# Recognizing a mixed sheet and loop on ribosomal protein S6

A β-sheet with nonpolar side chains and carboxylates side by side poses a double problem: a partner must cover the former without stranding the latter. This site, on 30S ribosomal protein S6 from Fungi incertae sedis, combined such a sheet with a loop bearing proline and tyrosine. The binder was a three-helix miniprotein of 64 residues.

Target sequence: MPFYELVCISRARLSEPNLADLLRKTATQVMERGGVVRGFENMGEQALPYRMKRHQTYHSEGRYWLMHFDANPNTLTTMDAKLRVDPRVIRHTFIKLGSKLEDVVARPDKT

Starting binder: MTELEQKVRNDTIHWIHKMVKSGGKLSKKEERRKEAHEKRVAKKYGISLEELKRIVKKLVKLYQ

Co-folded model of the target and the binder:
């Protein structure tokens, strides 16, 4: 299964429960389709590199987070569609990762 | 990755992803935006712009 990184810029100052809901729903889409979520990173609130418009609102800051996961490419299509319509999401990108990052990113321990 | 490199990755991830997806081909406008942002990140962590650019290039290669 290919290994991916999702980077997402969410609206600034989402409540922690609201952000957790977004992360959980995104992880669920991966797992429902037989994928594996390796982990999340909270990259904090940051000024955006430039002002971005999303859902008819301009943003100059956002909450950055990432998810590392293994999934079939068709799962990305579903994830992309859901993220595009979510009003909490300013931008998102997927990158297929090479073996260098795959070897250093831990898989979940099930024991 | 060092702790500094992880912090730089977090602050520049937008550009790392853009560089990887574009194969290094950014427009002149995007290059100016990237440079301006890199200068701010370099200042934030007290390193030269040259060192910051070296770290970003390393990270882009790691993502490829």
């Amino acid at each position: 299964m290919p290994f991916y990184e999702l980077v997402c810029i969410s609206r600034a100052r989402l409540s922690e429960p609201n952000l957790a809901d977004l992360l959980r729903k995104t992880a669920t889409q991966v797992m429902e389709r037989g994928g594996v979520v390796r982990g999340f990173e909270n990259m904090g609130e940051q000024a955006l590199p430039y002002r971005m418009k999303r859902h008819q609102t301009y943003h100059s800051e956002g909450r950055y987070w990432l998810m590392h996961f293994d999934a079939n490419p068709n799962t990305l299509t579903t994830m992309d569609a859901k993220l595009r319509v979510d009003p909490r999401v300013i931008r998102h990108t997927f990158i297929k990762l090479g073996s260098k990052l795959e070897d250093v990113v831990a898989r979940p321990d099930k024991t | 990755m060092t702790e500094l490199e992880q912090k730089v990755r977090n602050d520049t991830i937008h550009w790392i992803h853009k560089m990887v997806k574009s194969g290094g081909k950014l427009s002149k406008k995007e290059e100016r935006r990237k440079e301006a942002h890199e200068k701010r990140v370099a200042k934030k962590y007290g390193i030269s712009l040259e060192e910051l650019k070296r770290i970003v290039k390393k990270l882009v290669k790691l993502y490829q």

All structures and binding changes described here were computed, and none was measured at the bench. Each step added mutations to the best design so far and was judged against it. Residues belong to the binder unless assigned to the target.

## The first helix across the sheet

Step 1, lysine in place of Arg9 and alanine in place of Ile13, was predicted to lower affinity sharply. Arg9 had formed a salt bridge with target Glu41, while Ile13 had rested on target Val7, Met43 and Tyr64. The variant could not be placed reliably. Lysine retains the charge with fewer hydrogen-bond donors, and alanine covers little surface, so either may have contributed.

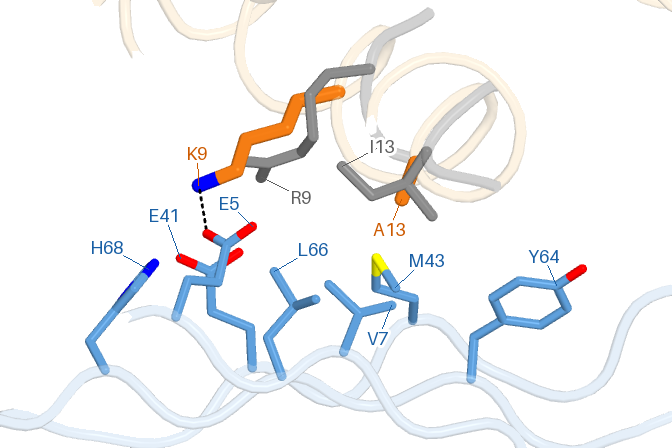
Lysine in place of Arg9 and alanine in place of Ile13 near target Val7, Glu41, Met43 and Tyr64, with old side chains gray, new ones orange and target residues blue. Each close-up shows one of several predicted models, with close polar atoms joined by dashes; only those that persist from model to model count as bonds in the text.

When step 2 introduced phenylalanine in place of Trp15, serine in place of Val20 and methionine in place of Gln64, modelled binding declined steeply. Trp15 had lain against target Pro49 and Tyr50, Val20 had met target Ile95, and Gln64 had only grazed target Gly98. No dependable pose emerged. Polar serine may have suited Ile95 poorly, but its effect was not isolated.

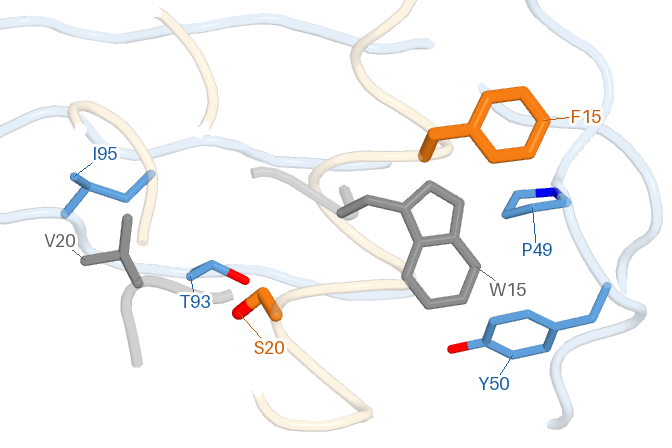
Phenylalanine in place of Trp15 and serine in place of Val20, near target Pro49, Tyr50 and Ile95.

Step 3, tryptophan in place of Arg9, gave a variant expected to bind far more loosely. This mutation alone left the binding geometry uncertain. A bulky, neutral indole cannot form a salt bridge with target Glu41, which suggested that the site favored a slender cation.

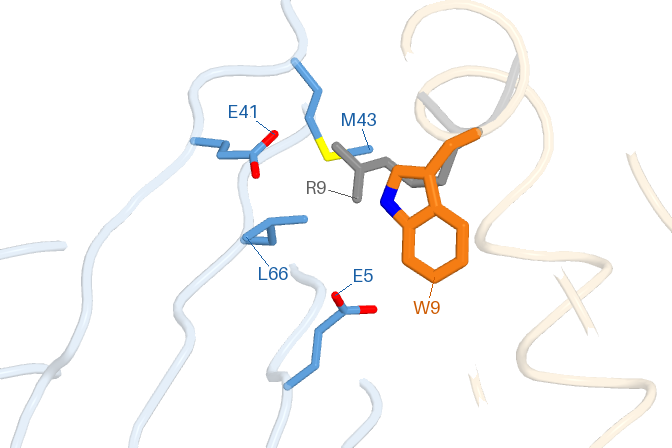
Tryptophan in place of Arg9, overlaid on the earlier pose beside target Glu5, Glu41 and Met43.

## The proline loop and neighboring strands

Step 4 combined phenylalanine in place of Trp15, histidine in place of Tyr45 and lysine in place of Glu50, and was computed to enhance affinity. It became the best design so far. Phe15 covered target Pro49 and Tyr50 as tryptophan had, and His14 gained a hydrogen bond to that tyrosine. Positions 45 and 50 made no lasting target contact before or after. The smaller ring may have let the helix settle against the loop, though the credit could not be divided.

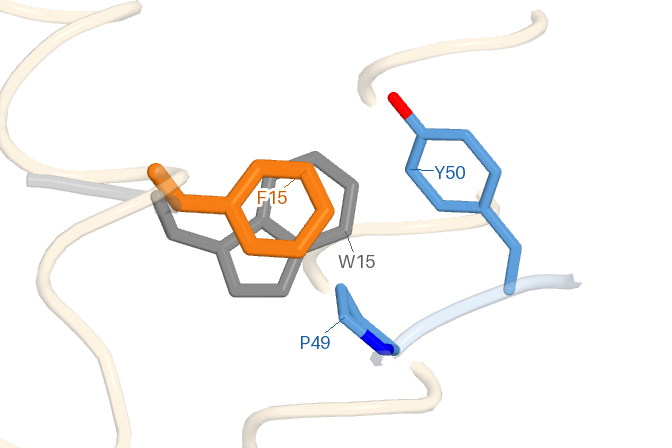
Phenylalanine in place of Trp15 beside target Pro49 and Tyr50.

With methionine in place of His37 in step 5, predicted binding fell greatly. His37, on the second helix, had leaned on target Pro49. Methionine made no persistent contact, and Phe15 also lost touch with target Tyr50. A flat ring probably supported the proline better than a flexible chain could.

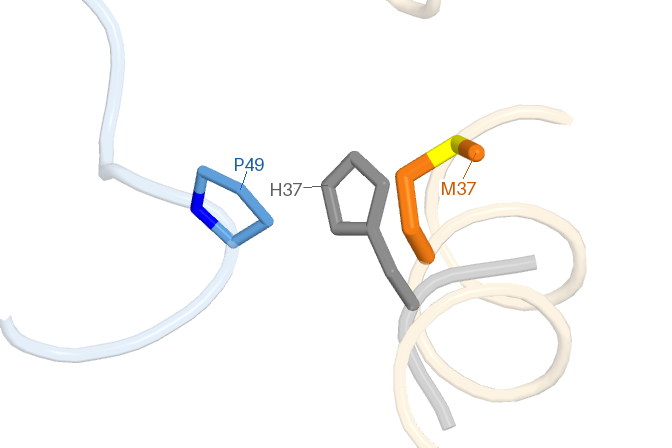
Methionine in place of His37 near target Pro49.

Step 6 brought phenylalanine in place of Arg9, tryptophan in place of His17 and leucine in place of Arg33; the modelled complex was much looser. Arg9 had paired with target Glu41, and Arg33 had lain against target Tyr50. His17 had hydrogen-bonded to target Glu5 and Thr93 while touching target Val7 and Ile95. The variant found no convincing pose, plausibly because larger or greasier side chains could not supply those polar bonds.

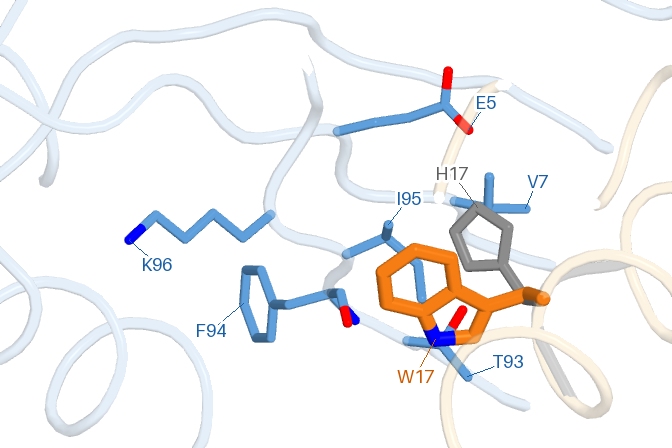
Tryptophan in place of His17, overlaid on the earlier pose near target Glu5, Val7, Thr93 and Ile95.

Step 7, tyrosine in place of both Asn10 and His14, was predicted to raise affinity and was carried forward. Tyr10 kept contact with target Met43 and traded a backbone hydrogen bond to target Gln46 for packing and a hydrogen bond at target Glu41. Tyr14 preserved the histidine's contacts with target Pro49, Tyr50 and Met52, including the hydrogen bond to Tyr50. Arg9 gained a second salt bridge, to target Glu5, while Phe15 slipped off target Tyr50. The richer network around the glutamates may explain the gain, which belonged to the pair.

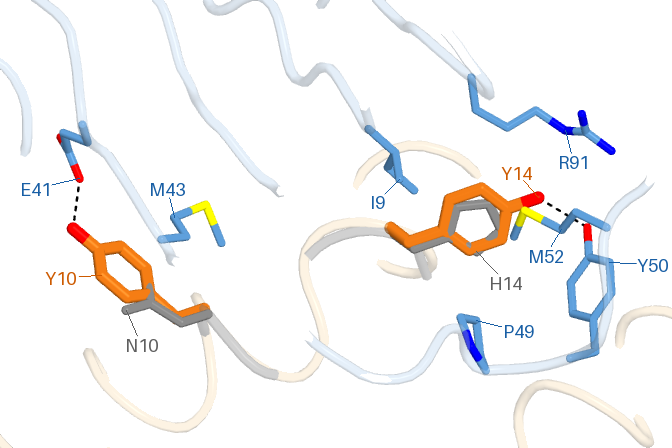
Tyrosine in place of Asn10 and His14, among target Glu41, Met43, Pro49, Tyr50 and Met52.

When step 8 introduced serine in place of Ile13, glutamate in place of Tyr14 and tyrosine in place of His37, computed binding dropped steeply. No trustworthy pose remained. Ile13 had covered the sheet's nonpolar patch, and the other two had touched target Pro49. A small hydroxyl group and a carboxylate were probably poor covers for such surfaces; the part played by Tyr37 was unclear.

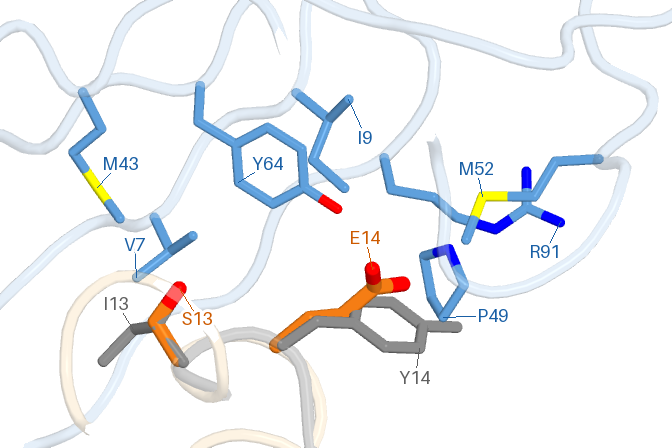
Serine in place of Ile13 and glutamate in place of Tyr14, overlaid on the earlier pose near target Val7, Met43, Pro49 and Met52.

Step 9, alanine in place of Phe15 and valine in place of Arg40, was expected to bind more loosely. Phe15's packing on target Pro49 vanished, as did Arg40's hydrogen bond to that proline's backbone. Tyr14 left target Pro49 and Tyr50 for target Arg91 and Thr93, and Tyr10 formed a backbone hydrogen bond to target Gln46. The new contacts apparently did not repay the weakened hold on the loop.

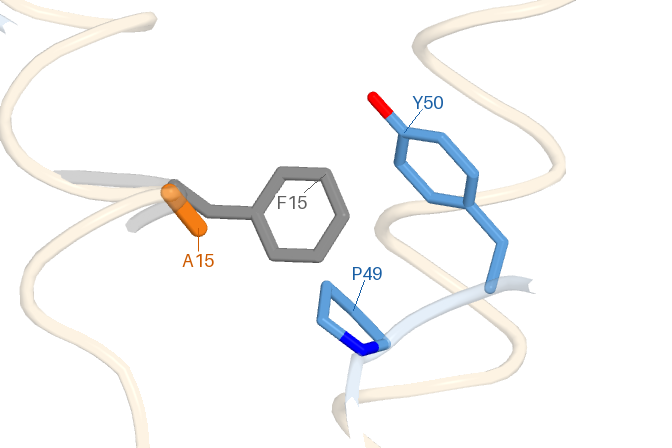
Alanine in place of Phe15 near target Pro49 and Tyr50.

## The center of the sheet

Step 10, tryptophan in place of Arg9 and phenylalanine in place of Ile13, lowered predicted affinity severely. The salt bridges to target Glu5 and Glu41 were no longer possible, and the pose was unresolved. Because Trp9 alone had been so costly in step 3, little could be learned about phenylalanine on the nonpolar patch.

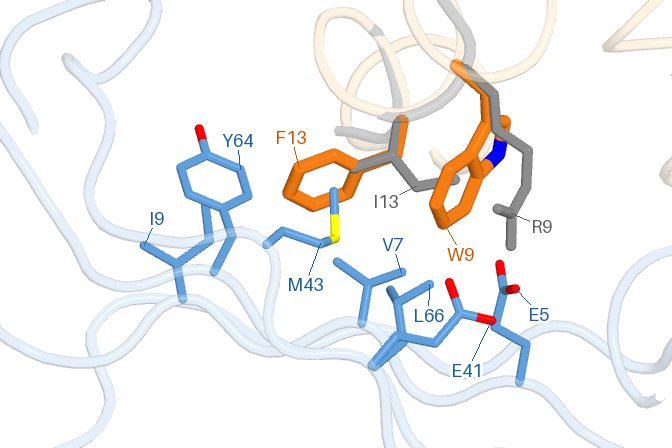
Tryptophan in place of Arg9 and phenylalanine in place of Ile13, overlaid on the earlier pose near target Glu5, Val7, Glu41 and Met43.

Once step 11 introduced lysine in place of Arg9, tyrosine in place of Ile13 and proline in place of Lys21, modelled binding declined greatly. Lys9 held neither target glutamate, so charge alone seemed insufficient. Tyr13 hydrogen-bonded to target Glu5 and kept target Val7 and Met43, but exchanged target Tyr64 for Leu66. Pro21 still touched target Ile95, yet lacked lysine's hydrogen bond to the backbone of target Phe94 and may have distorted the helix. His17 also lost its bond to target Thr93.

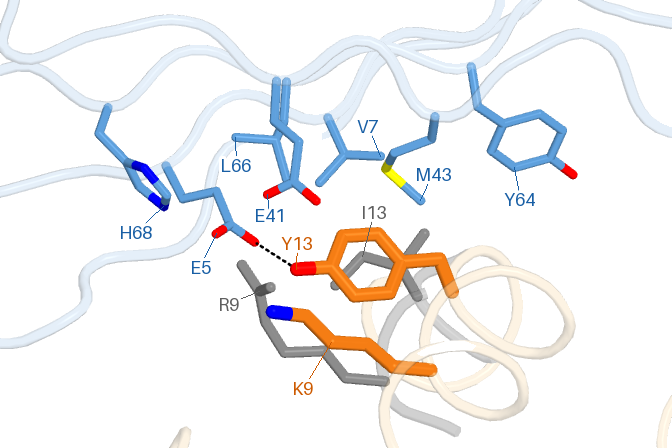
Lysine in place of Arg9 and tyrosine in place of Ile13, near target Glu5, Val7, Glu41, Tyr64 and Leu66.

Step 12, with lysine in place of Gln6, asparagine in place of Tyr10 and phenylalanine in place of Tyr14, was indistinguishable in prediction from the best design so far and was not kept. Position 6 lost a glancing contact with target Glu41. Asn10 gave up its bond to that glutamate for a backbone bond to target Gln46, and Arg9 released target Glu5. Phe14 lacked the hydrogen bond to target Tyr50 but retained the loop packing and added target Ile9, perhaps offsetting the polar losses.

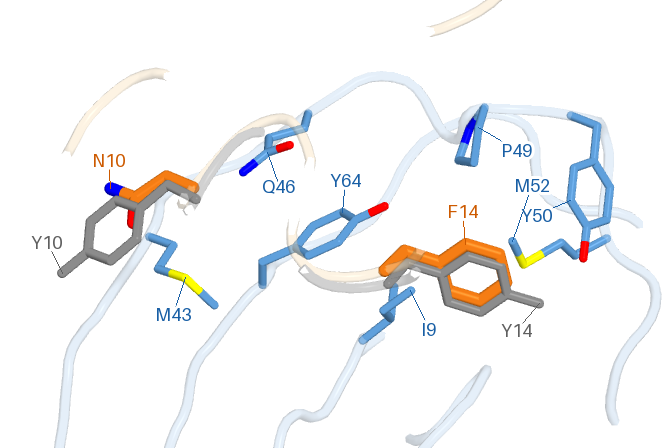
Asparagine in place of Tyr10 and phenylalanine in place of Tyr14, near target Ile9, Met43, Gln46, Pro49 and Tyr50.

Step 13, valine in place of Ile13 and methionine in place of Arg40, was computed to reduce affinity. Valine, one carbon shorter, still met target Val7 and Met43 but missed target Tyr64. Methionine could not donate arginine's hydrogen bond to the backbone of target Pro49. Either loss could have mattered, and Tyr14's added contact with target Arg91 did not appear to compensate.

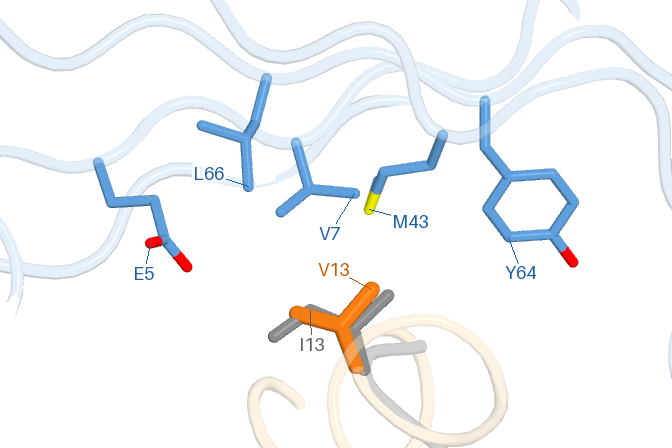
Valine in place of Ile13 near target Val7, Met43 and Tyr64.

## The polar contacts along the first helix

With serine in place of Asp11 in step 14, predicted binding improved, and the variant became the best design so far. Both side chains merely brushed target Gln46, but Tyr10 gained a backbone hydrogen bond to it. Shedding a charge may have eased the helix's approach, although these contacts only partly explained the result.

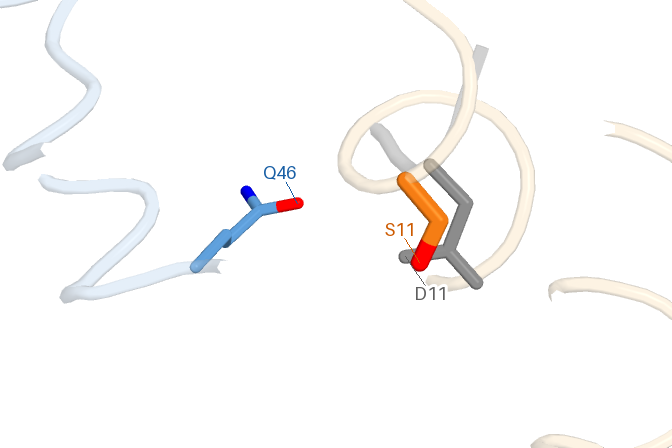
Serine in place of Asp11 beside target Gln46.

Step 15, valine in place of Ile13 and asparagine in place of His17, was expected to bind far more loosely. This time valine kept all of isoleucine's partners. Asn17 still touched target Val7 and Ile95 but bonded to neither target Glu5 nor Thr93, and Lys21 lost its bond to the backbone of target Phe94. These losses pointed toward position 17, where asparagine probably lacked the imidazole's reach, though it was never tested alone.

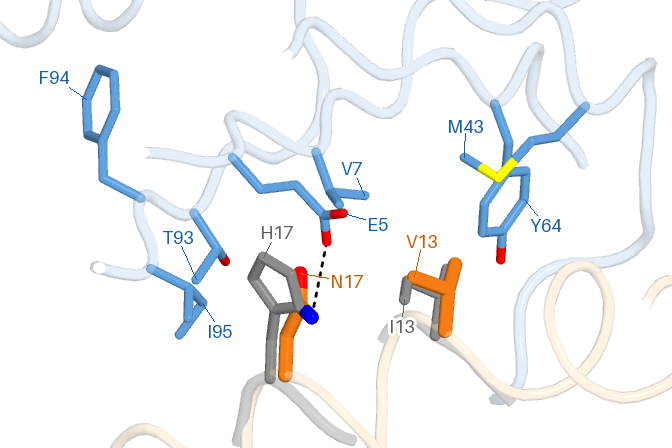
Valine in place of Ile13 and asparagine in place of His17, near target Glu5, Val7, Thr93 and Ile95.

Step 16, phenylalanine in place of Tyr10, lowered predicted affinity. The ring packed against target Glu41 and Met43, and the backbone bond to target Gln46 survived, but the hydrogen bond to Glu41 disappeared. The hydroxyl therefore seemed useful on this ring, even though asparagine had been tolerated among the other mutations of step 12.

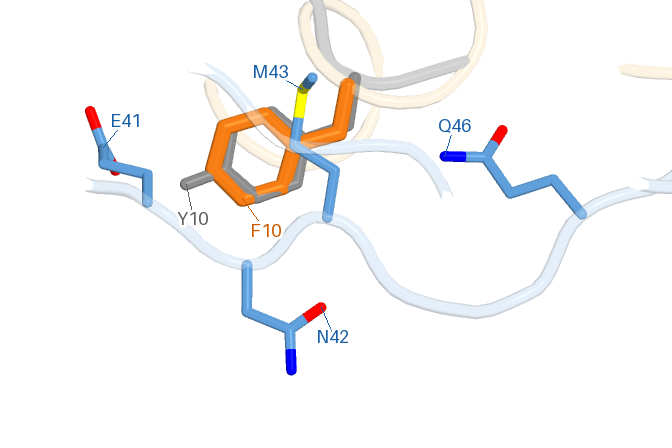
Phenylalanine in place of Tyr10 near target Glu41, Met43 and Gln46.

## What the site asks of a binder

The best design overall came from step 14 and carried Tyr10, Ser11, Tyr14, Phe15, His45 and Lys50. It had a confidently modelled interface and was predicted to bind far better than the starting design.

Final binder: MTELEQKVRYSTIYFIHKMVKSGGKLSKKEERRKEAHEKRVAKKHGISLKELKRIVKKLVKLYQ

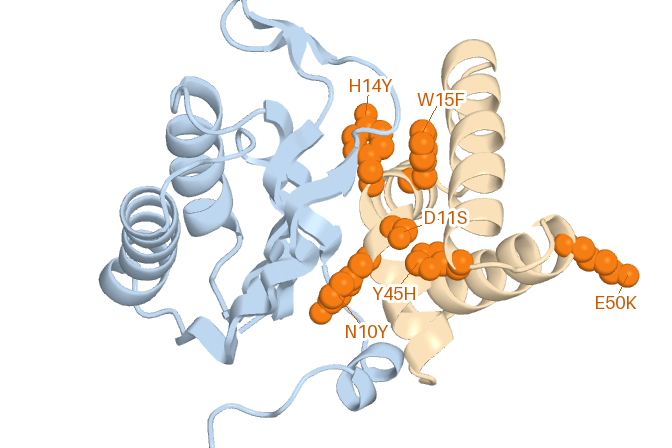
The whole final complex, with the target pale blue, the binder pale orange and side chains that differ from the start as orange spheres.

On the sheet, the predictions favored arginine at position 9 for target Glu5 and Glu41, tyrosine at 10 to cover target Met43 while bonding to Glu41, and serine over aspartate at 11. They also favored keeping Ile13 on target Val7, Met43 and Tyr64, and His17 between target Glu5 and Thr93, though neither was varied alone. Val20 and Lys21 covered target Ile95, and Tyr63 supplied a further hydrogen bond to target Glu5.

At the target's Pro49 and Tyr50 loop, the predictions favored aromatic rings at binder positions 14 and 15, histidine at 37 and a donor such as Arg40 for the loop backbone. They argued most directly against tryptophan at 9, methionine at 37 and removing the hydroxyl from Tyr10. Combined mutations also cautioned against lysine at 9, small or polar residues on the nonpolar patches, replacing His17, and proline within the first helix.